Designing a minibinder for a Bdellovibrio YtkA-like protein

A tryptophan, with its broad, flat ring, marks a site of strands and loops on the YtkA-like domain-containing protein of an unclassified Bdellovibrio. That site was the target for a helical minibinder of 64 residues. All structures and outcomes described here are predictions from a model, and none has been checked by experiment.

The target, possibly one domain of the full protein: MSVITLVASITLTSVASAQVYGAPASPKAGELSTIVCSQTVESLCAQLLYKTDVTASTEGQFQVLVQGFDGAPLQNFKVDLWMNMGHHGHGSSPVDIVENANGVYLVTNAWFVMPGQWNVRIDFTLNDQAQHLEIPVWVSR

The starting binder: NEELEELVEDFERFREVYRKIYARDNSEEVRRRYREFADNFLELIGKLDPELAAELAAAVEADA

Predicted starting complex, target first:
């Protein structure tokens, strides 16, 4: 019944969207990222749940939460931490990935090695179609 | 120059972070990614102080 009040709380969760659109603070443990959806499979979306504070100097850990795949396998699931610098993009050191449940991936050994605007790149194949999703992450100095 | 000071501080922190990464994984892939990031950092520093960038390039070679 308080779920309807949670609808208003979900509206306040659009504060997390403000984090994407220029909030200066890095994500904190327990926070959710903005939701990013596939342009080719409308219901297919991903979001991060941060397990550690995001900093430029410490190991990060977060979960990737995938929805809208209707139980189909997410094949060759990959995550890369990517940052554009001038005309070129660079991936950080490779992360470790463990599938904890269907559509739930724990990402560890995640190093955002400098401050700035990063993208968490998520790649997988669903029903023989390649999917590429990018979730922005701001890393404070 | 505040911009240069901030870049150098970010660069030194970046090097310190990679020492922690190397302690866990010192593979050629990790070393390649370090060099790629370091080269871009040095390019930014070099626009402001080319002599300092050259000096720091030697430090990067010693790290890798």
């Amino acid at each position: 019944m308080s779920v309807i009040t949670l609808v208003a709380s979900i509206t306040l969760t659009s504060v997390a969207s403000a984090q994407v659109y220029g909030a200066p603070a890095s994500p904190k443990a327990g926070e959710l990222s903005t939701i990013v959806c596939s342009q080719t499979v409308e219901s297919l979306c991903a979001q991060l749940l941060y397990k550690t504070d995001v900093t430029a100097s410490t190991e990060g850990q977060f979960q990737v939460l995938v929805q809208g795949f209707d139980g189909a396998p997410l094949q060759n699931f990959k995550v890369d931490l990517w940052m554009n610098m001038g005309h070129h993009g660079h991936g950080s050191s490779p992360v470790d990935i463990v599938e904890n449940a269907n559509g739930v991936y724990l990402v560890t050994n995640a190093w955002f090695v400098m401050p700035g605007q990063w993208n968490v790149r998520i790649d997988f194949t669903l029903n023989d179609q390649a999917q590429h999703l990018e979730i922005p992450v701001w890393v404070s100095r | 120059n505040e911009e240069l000071e901030e870049l150098v501080e970010d660069f030194e922190r970046f090097r310190e972070v990679y020492r922690k990464i190397y302690a866990r994984d010192n593979s050629e892939e990790v070393r390649r990614r370090y060099r790629e990031f370091a080269d871009n950092f040095l390019e930014l520093i070099g626009k402001l102080d080319p002599e300092l960038a050259a000096e720091l390039a030697a430090a990067v070679e010693a790290d890798a």

The binder's first helix lay along the target's Trp111, Val113 and Arg141, while its second faced Met85, Met114 and the stretch from His90 to Pro94. Each mutant was compared with the parent sequence, meaning the best design up to that point.

The first mutant, Y34M, ranked higher. The binder's Tyr34, on the second helix, had made no lasting contact with the target, whereas methionine reached the target's Ser92, Ser93 and Val113. A flexible, nonpolar chain may fit this spot more easily than a rigid ring. The binder's Glu36 also gained a hydrogen bond to the target's His90, though the first helix lost some contacts. Met34 was carried forward.

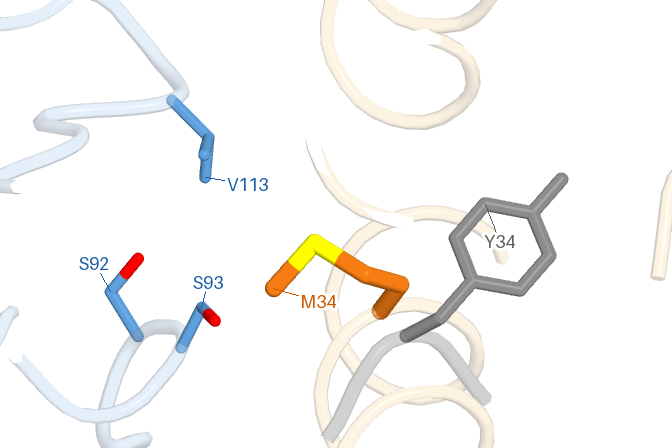
Y34M beside the target's Ser92, Ser93 and Val113, with the old side chain gray, the new one orange and target residues blue. Each close-up shows one of several predicted models, with close polar atoms joined by dashes; the text counts only contacts that most of the models share.

V17I/F37A/N40T ranked lower. On the first helix, Ile17 touched the same target residues as valine had: Ser57, Trp111 and Val113. On the second, Thr40 kept asparagine's contact with Met85 and added His90. The largest difference was at binder position 37, where phenylalanine had nestled among the target's Met83, Met85, His90, Gly91, Val113, Met114 and Trp118, and alanine reached only His90. The missing ring was the likeliest cause, but this mutant could not separate the three changes.

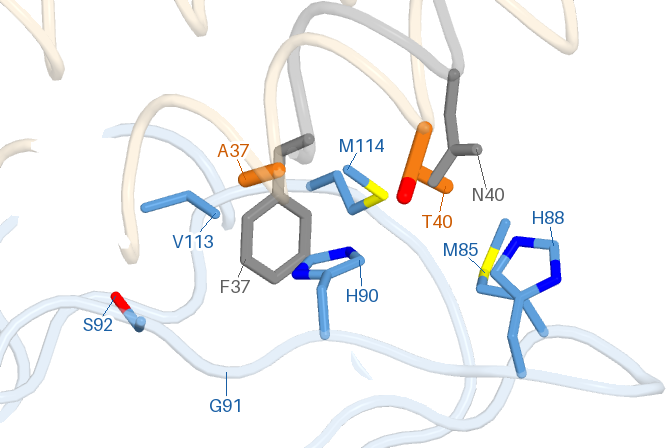
F37A/N40T, with the target's Met85, His90, Val113, Met114 and nearby residues.

K20M also ranked below the parent sequence. Lysine and methionine at this first-helix position both rested against the target's Trp111, and the binder's Glu6 even gained a salt bridge to the target's Arg141, so the contacts do not explain the drop. One possibility is that lysine's positive charge is useful near the aromatic ring.

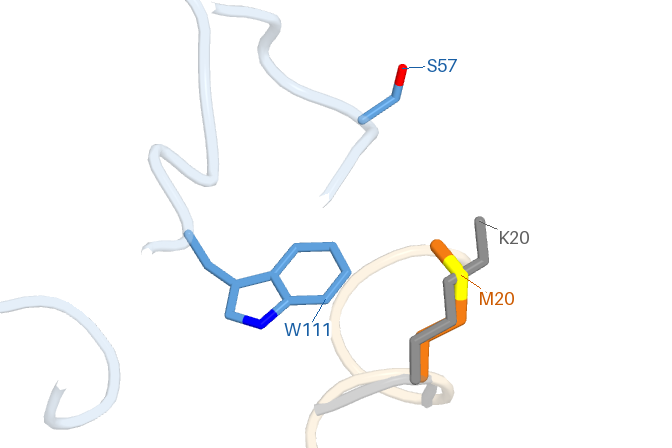
K20M with the target's Ser57 and Trp111.

With E6L, the design ranked higher. Near the start of the first helix, Glu6 had only grazed the target's Arg141 in the parent sequence, while leucine settled against it. Arginine has a hydrocarbon stem beneath its charged tip, and nonpolar contact there may be more dependable than an exposed salt bridge. Leu6 joined Met34 in the parent sequence.

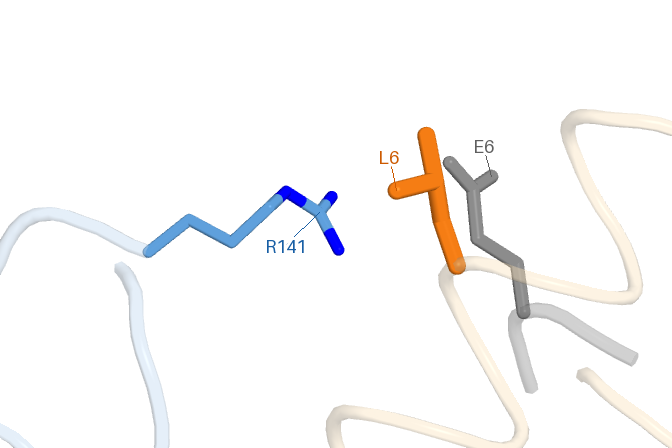
E6L next to the target's Arg141.

F37A on its own ranked lower. Alanine again kept only the target's His90, giving up the methionines, Val113 and Trp118 that had surrounded the ring. The binder's Met34 and Glu36 lost contacts too, and gains at its Glu29 and Arg33 did not compensate. This isolated one change from the earlier triple mutant and suggested that the largely hydrophobic patch needs a large side chain to cover it.

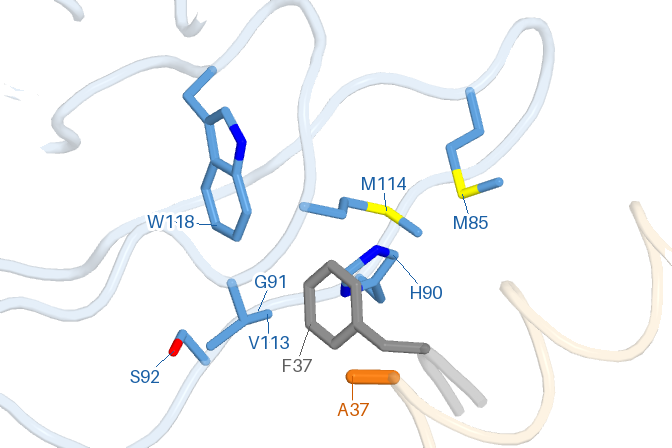
F37A among the target's Met85, His90, Gly91, Ser92, Val113, Met114 and Trp118.

I21F ranked far lower. Ile21, on the binder's first helix, had sat against the target's Ser93 and Trp111. With phenylalanine there, the binder could not be placed on the target with confidence, leaving no new contacts to interpret. The space may simply be too tight for a ring.

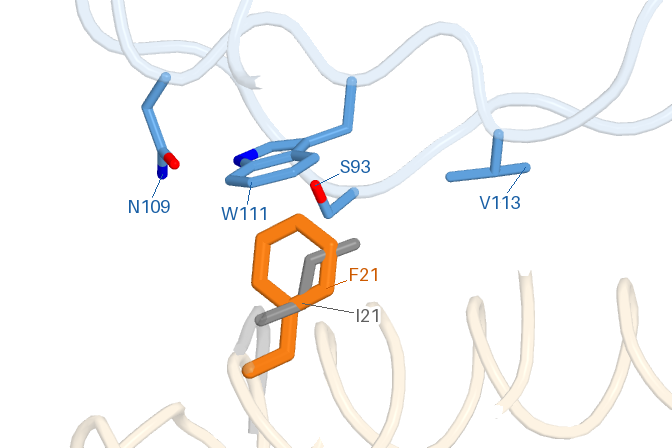
I21F with the target's Ser93, Asn109, Trp111 and Val113.

E9Q/Y18R/N40Y ranked above the parent sequence. Positions 9 and 18 on the first helix had no persistent target contact before or after. On the second helix, Asn40 had touched the target's Met85, and tyrosine extended to Met114 as well, a plausible pairing because aromatic rings sit well against methionine. The binder's Arg33 gained a salt bridge to the target's Asp80, while its Val17 lost touch with Val113. No single change could be credited, and all three were carried forward.

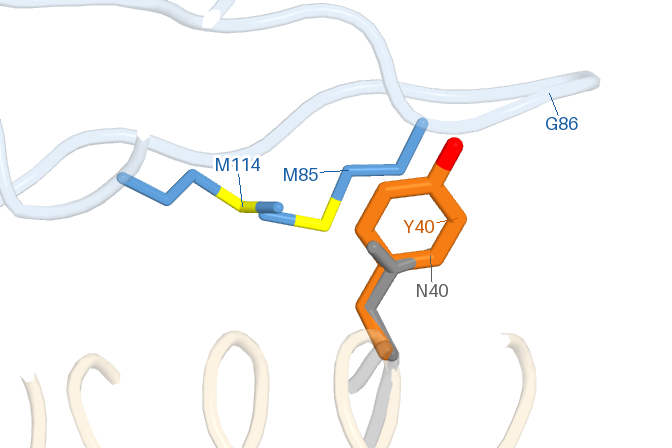
N40Y near the target's Met85, Gly86 and Met114.

Y40T left the ranking about where it was. Threonine touched both of the target methionines that tyrosine had and added a hydrogen bond to His90, while the salt bridge from the binder's Arg33 to Asp80 disappeared. A ring was apparently not required here, though the parent sequence kept Tyr40.

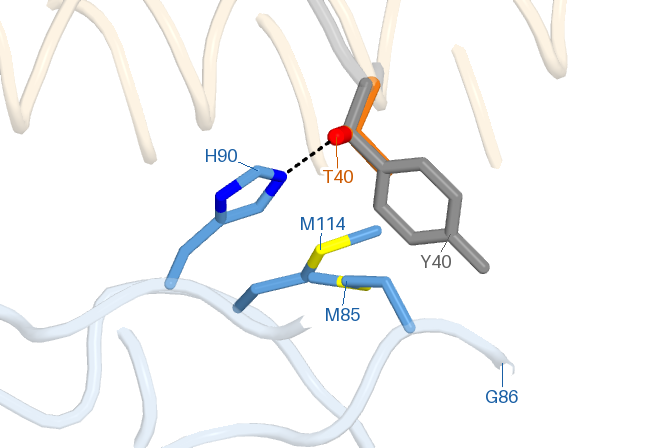
Y40T with the target's Met85, Gly86, His90 and Met114.

The charge reversal R24E ranked about the same as the parent sequence. The binder's Arg24, late in the first helix, had formed salt bridges with the target's Glu59 and Asp96 and a hydrogen bond with Asn109. Glutamate retained none of these. The contacts alone would have suggested a penalty, but exposed charge pairs compete with water and may contribute little overall.

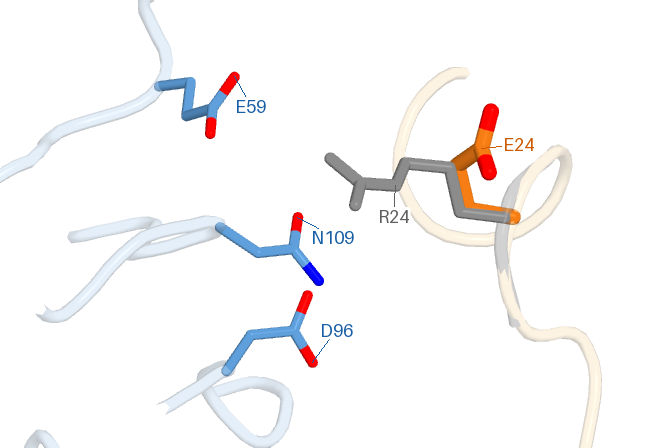
R24E facing the target's Glu59, Asp96 and Asn109.

For E36D, the ranking hardly moved. Aspartate is one carbon shorter than glutamate, yet from this second-helix position it still touched and hydrogen-bonded to the target's His90. Either acid seemed able to reach the histidine.

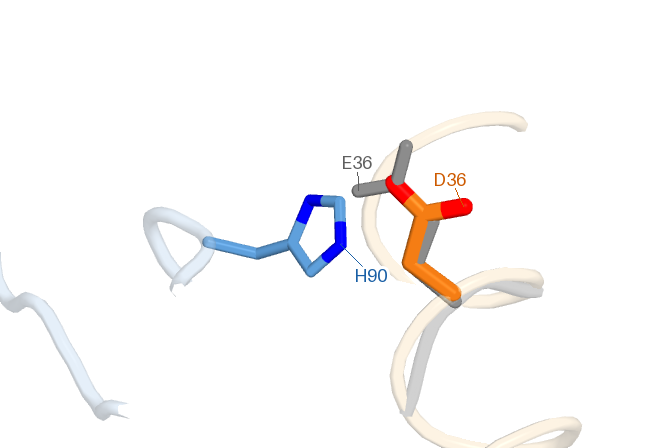
E36D beside the target's His90.

R33H ranked level with the parent sequence. From the second helix, arginine had paired with the target's Asp80, hydrogen-bonded to the backbone of Ser92 and leaned on Pro94. Histidine instead bonded to the backbone of Gly91 and lay along Gly91, Ser92 and Ser93. The binder's Glu29 and Val30 picked up contacts with this loop as its Ile21 and Met34 lost some, so one arrangement may have been traded for a comparable one.

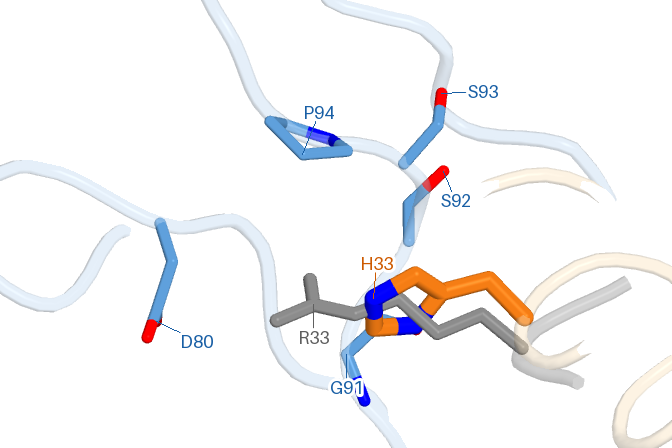
R33H with the target's Asp80, Gly91, Ser92, Ser93 and Pro94.

Y40V made no appreciable difference to the ranking. Like tyrosine, valine touched the target's Met85 and Met114, and the Arg33 salt bridge to Asp80 again dropped out. Since valine has no hydroxyl, neither that group nor the ring appeared necessary at binder position 40.

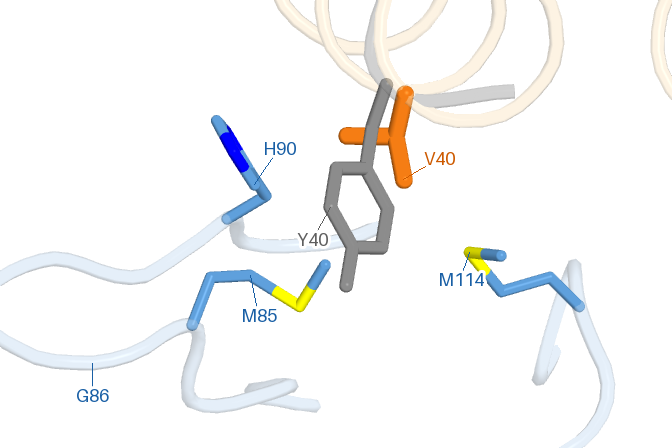
Y40V near the target's Met85, Gly86, His90 and Met114.

R24H likewise ranked about even. Histidine stayed in contact with the target's Asn109 but gave up arginine's hydrogen bond to it and the salt bridges to Glu59 and Asp96. As with glutamate, this implied that the binder depended little on that polar network.

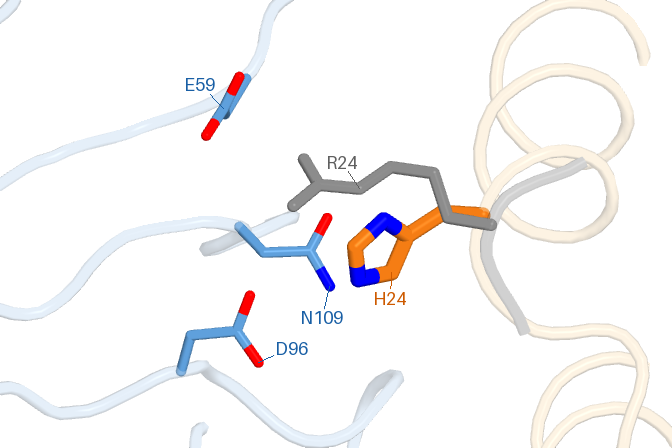
R24H facing the target's Glu59, Asp96 and Asn109.

F14I ranked far below the parent sequence. Both side chains at this first-helix position touched the target's Val113, so the direct contact does not account for the fall. Elsewhere, the binder's Arg13, Val17 and Lys20 gained contacts, while its Asp10, Arg33 and Phe37 lost contacts with the target's Arg141, Asp80 and Met83, respectively. The smaller, branched isoleucine may have altered how the helices sat together and met the target.

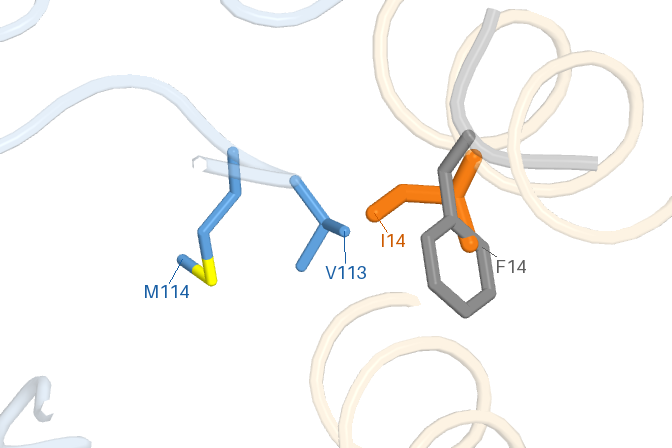
F14I with the target's Val113 and Met114.

E36H produced no real shift in rank. Histidine remained against the target's His90 but lacked glutamate's hydrogen bond. That bond, and the negative charge at binder position 36, therefore seemed dispensable.

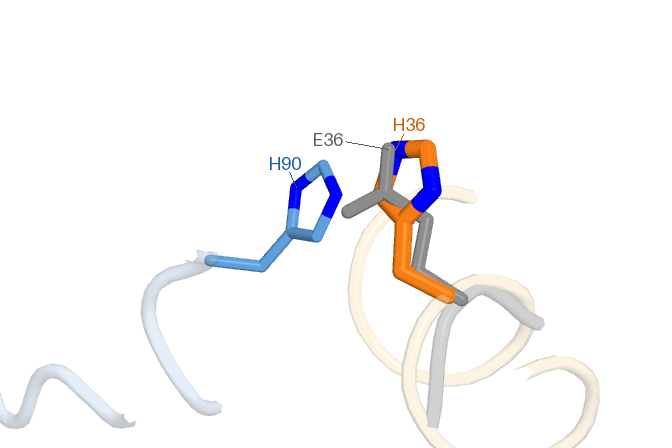
E36H beside the target's His90.

F14Y ranked alongside the parent sequence. Tyrosine preserved both the aromatic ring and the contact with the target's Val113, and its extra hydroxyl was tolerated. Set against the isoleucine result, this pointed to the size and flat shape of the ring as what mattered at binder position 14.

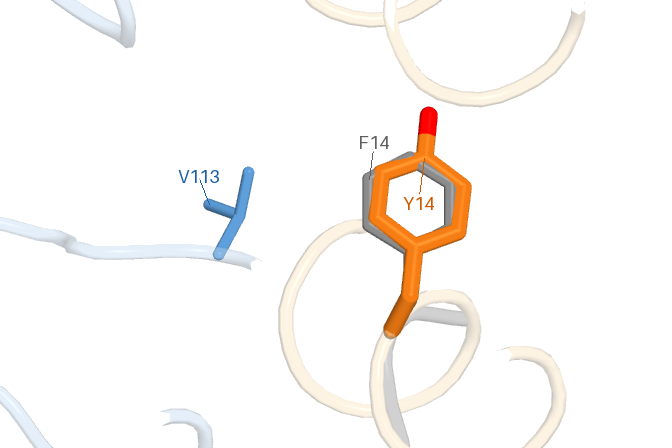
F14Y against the target's Val113.

The ranking stayed much the same with L7Y. Leu7, early in the first helix, only brushed the target's Arg141, and tyrosine came no closer to engaging it. The position probably lies too far to the side for extra bulk to help.

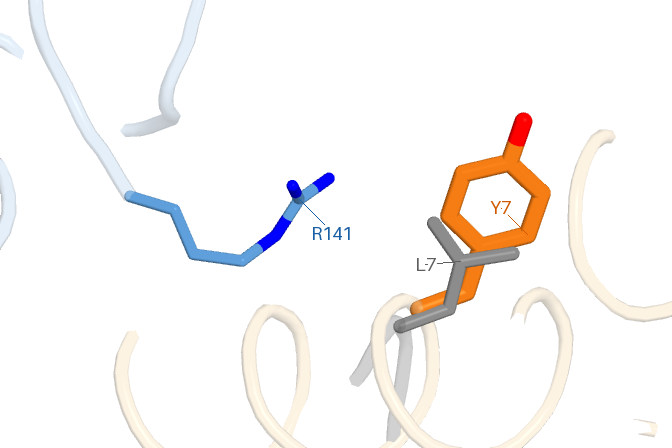
L7Y near the target's Arg141.

The best design overall was the one produced by the E9Q/Y18R/N40Y mutant, which differed from the start by E6L/E9Q/Y18R/Y34M/N40Y. It ranked far higher than the starting binder, and its interface was predicted with confidence.

Its sequence: NEELELLVQDFERFREVRRKIYARDNSEEVRRRMREFADYFLELIGKLDPELAAELAAAVEADA

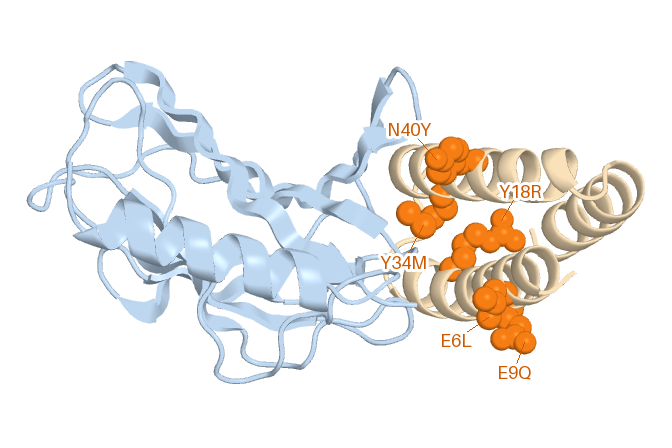
The whole final complex, with the target pale blue, the binder pale orange and side chains that differ from the start as orange spheres.

For this target, the predictions favored well-fitted nonpolar side chains over additional salt bridges. The interface rested on the binder's Phe37, covering the patch around the target's Met85, Val113, Met114 and Trp118, on an aromatic ring at position 14 against Val113, and on the compact Ile21 beside Ser93 and Trp111. Methionine at binder position 34 was preferred for reaching Ser92 and Ser93, leucine at 6 for Arg141, and lysine over methionine at 20 beside Trp111.

There was more freedom at binder position 40, where tyrosine, threonine and valine all reached the target's methionines, and at positions 7, 24, 33 and 36, where the substitutions tried mattered little. The changes the predictions most clearly warned against were shrinking Phe37 to alanine, replacing the ring at 14 with isoleucine, and putting phenylalanine in place of Ile21.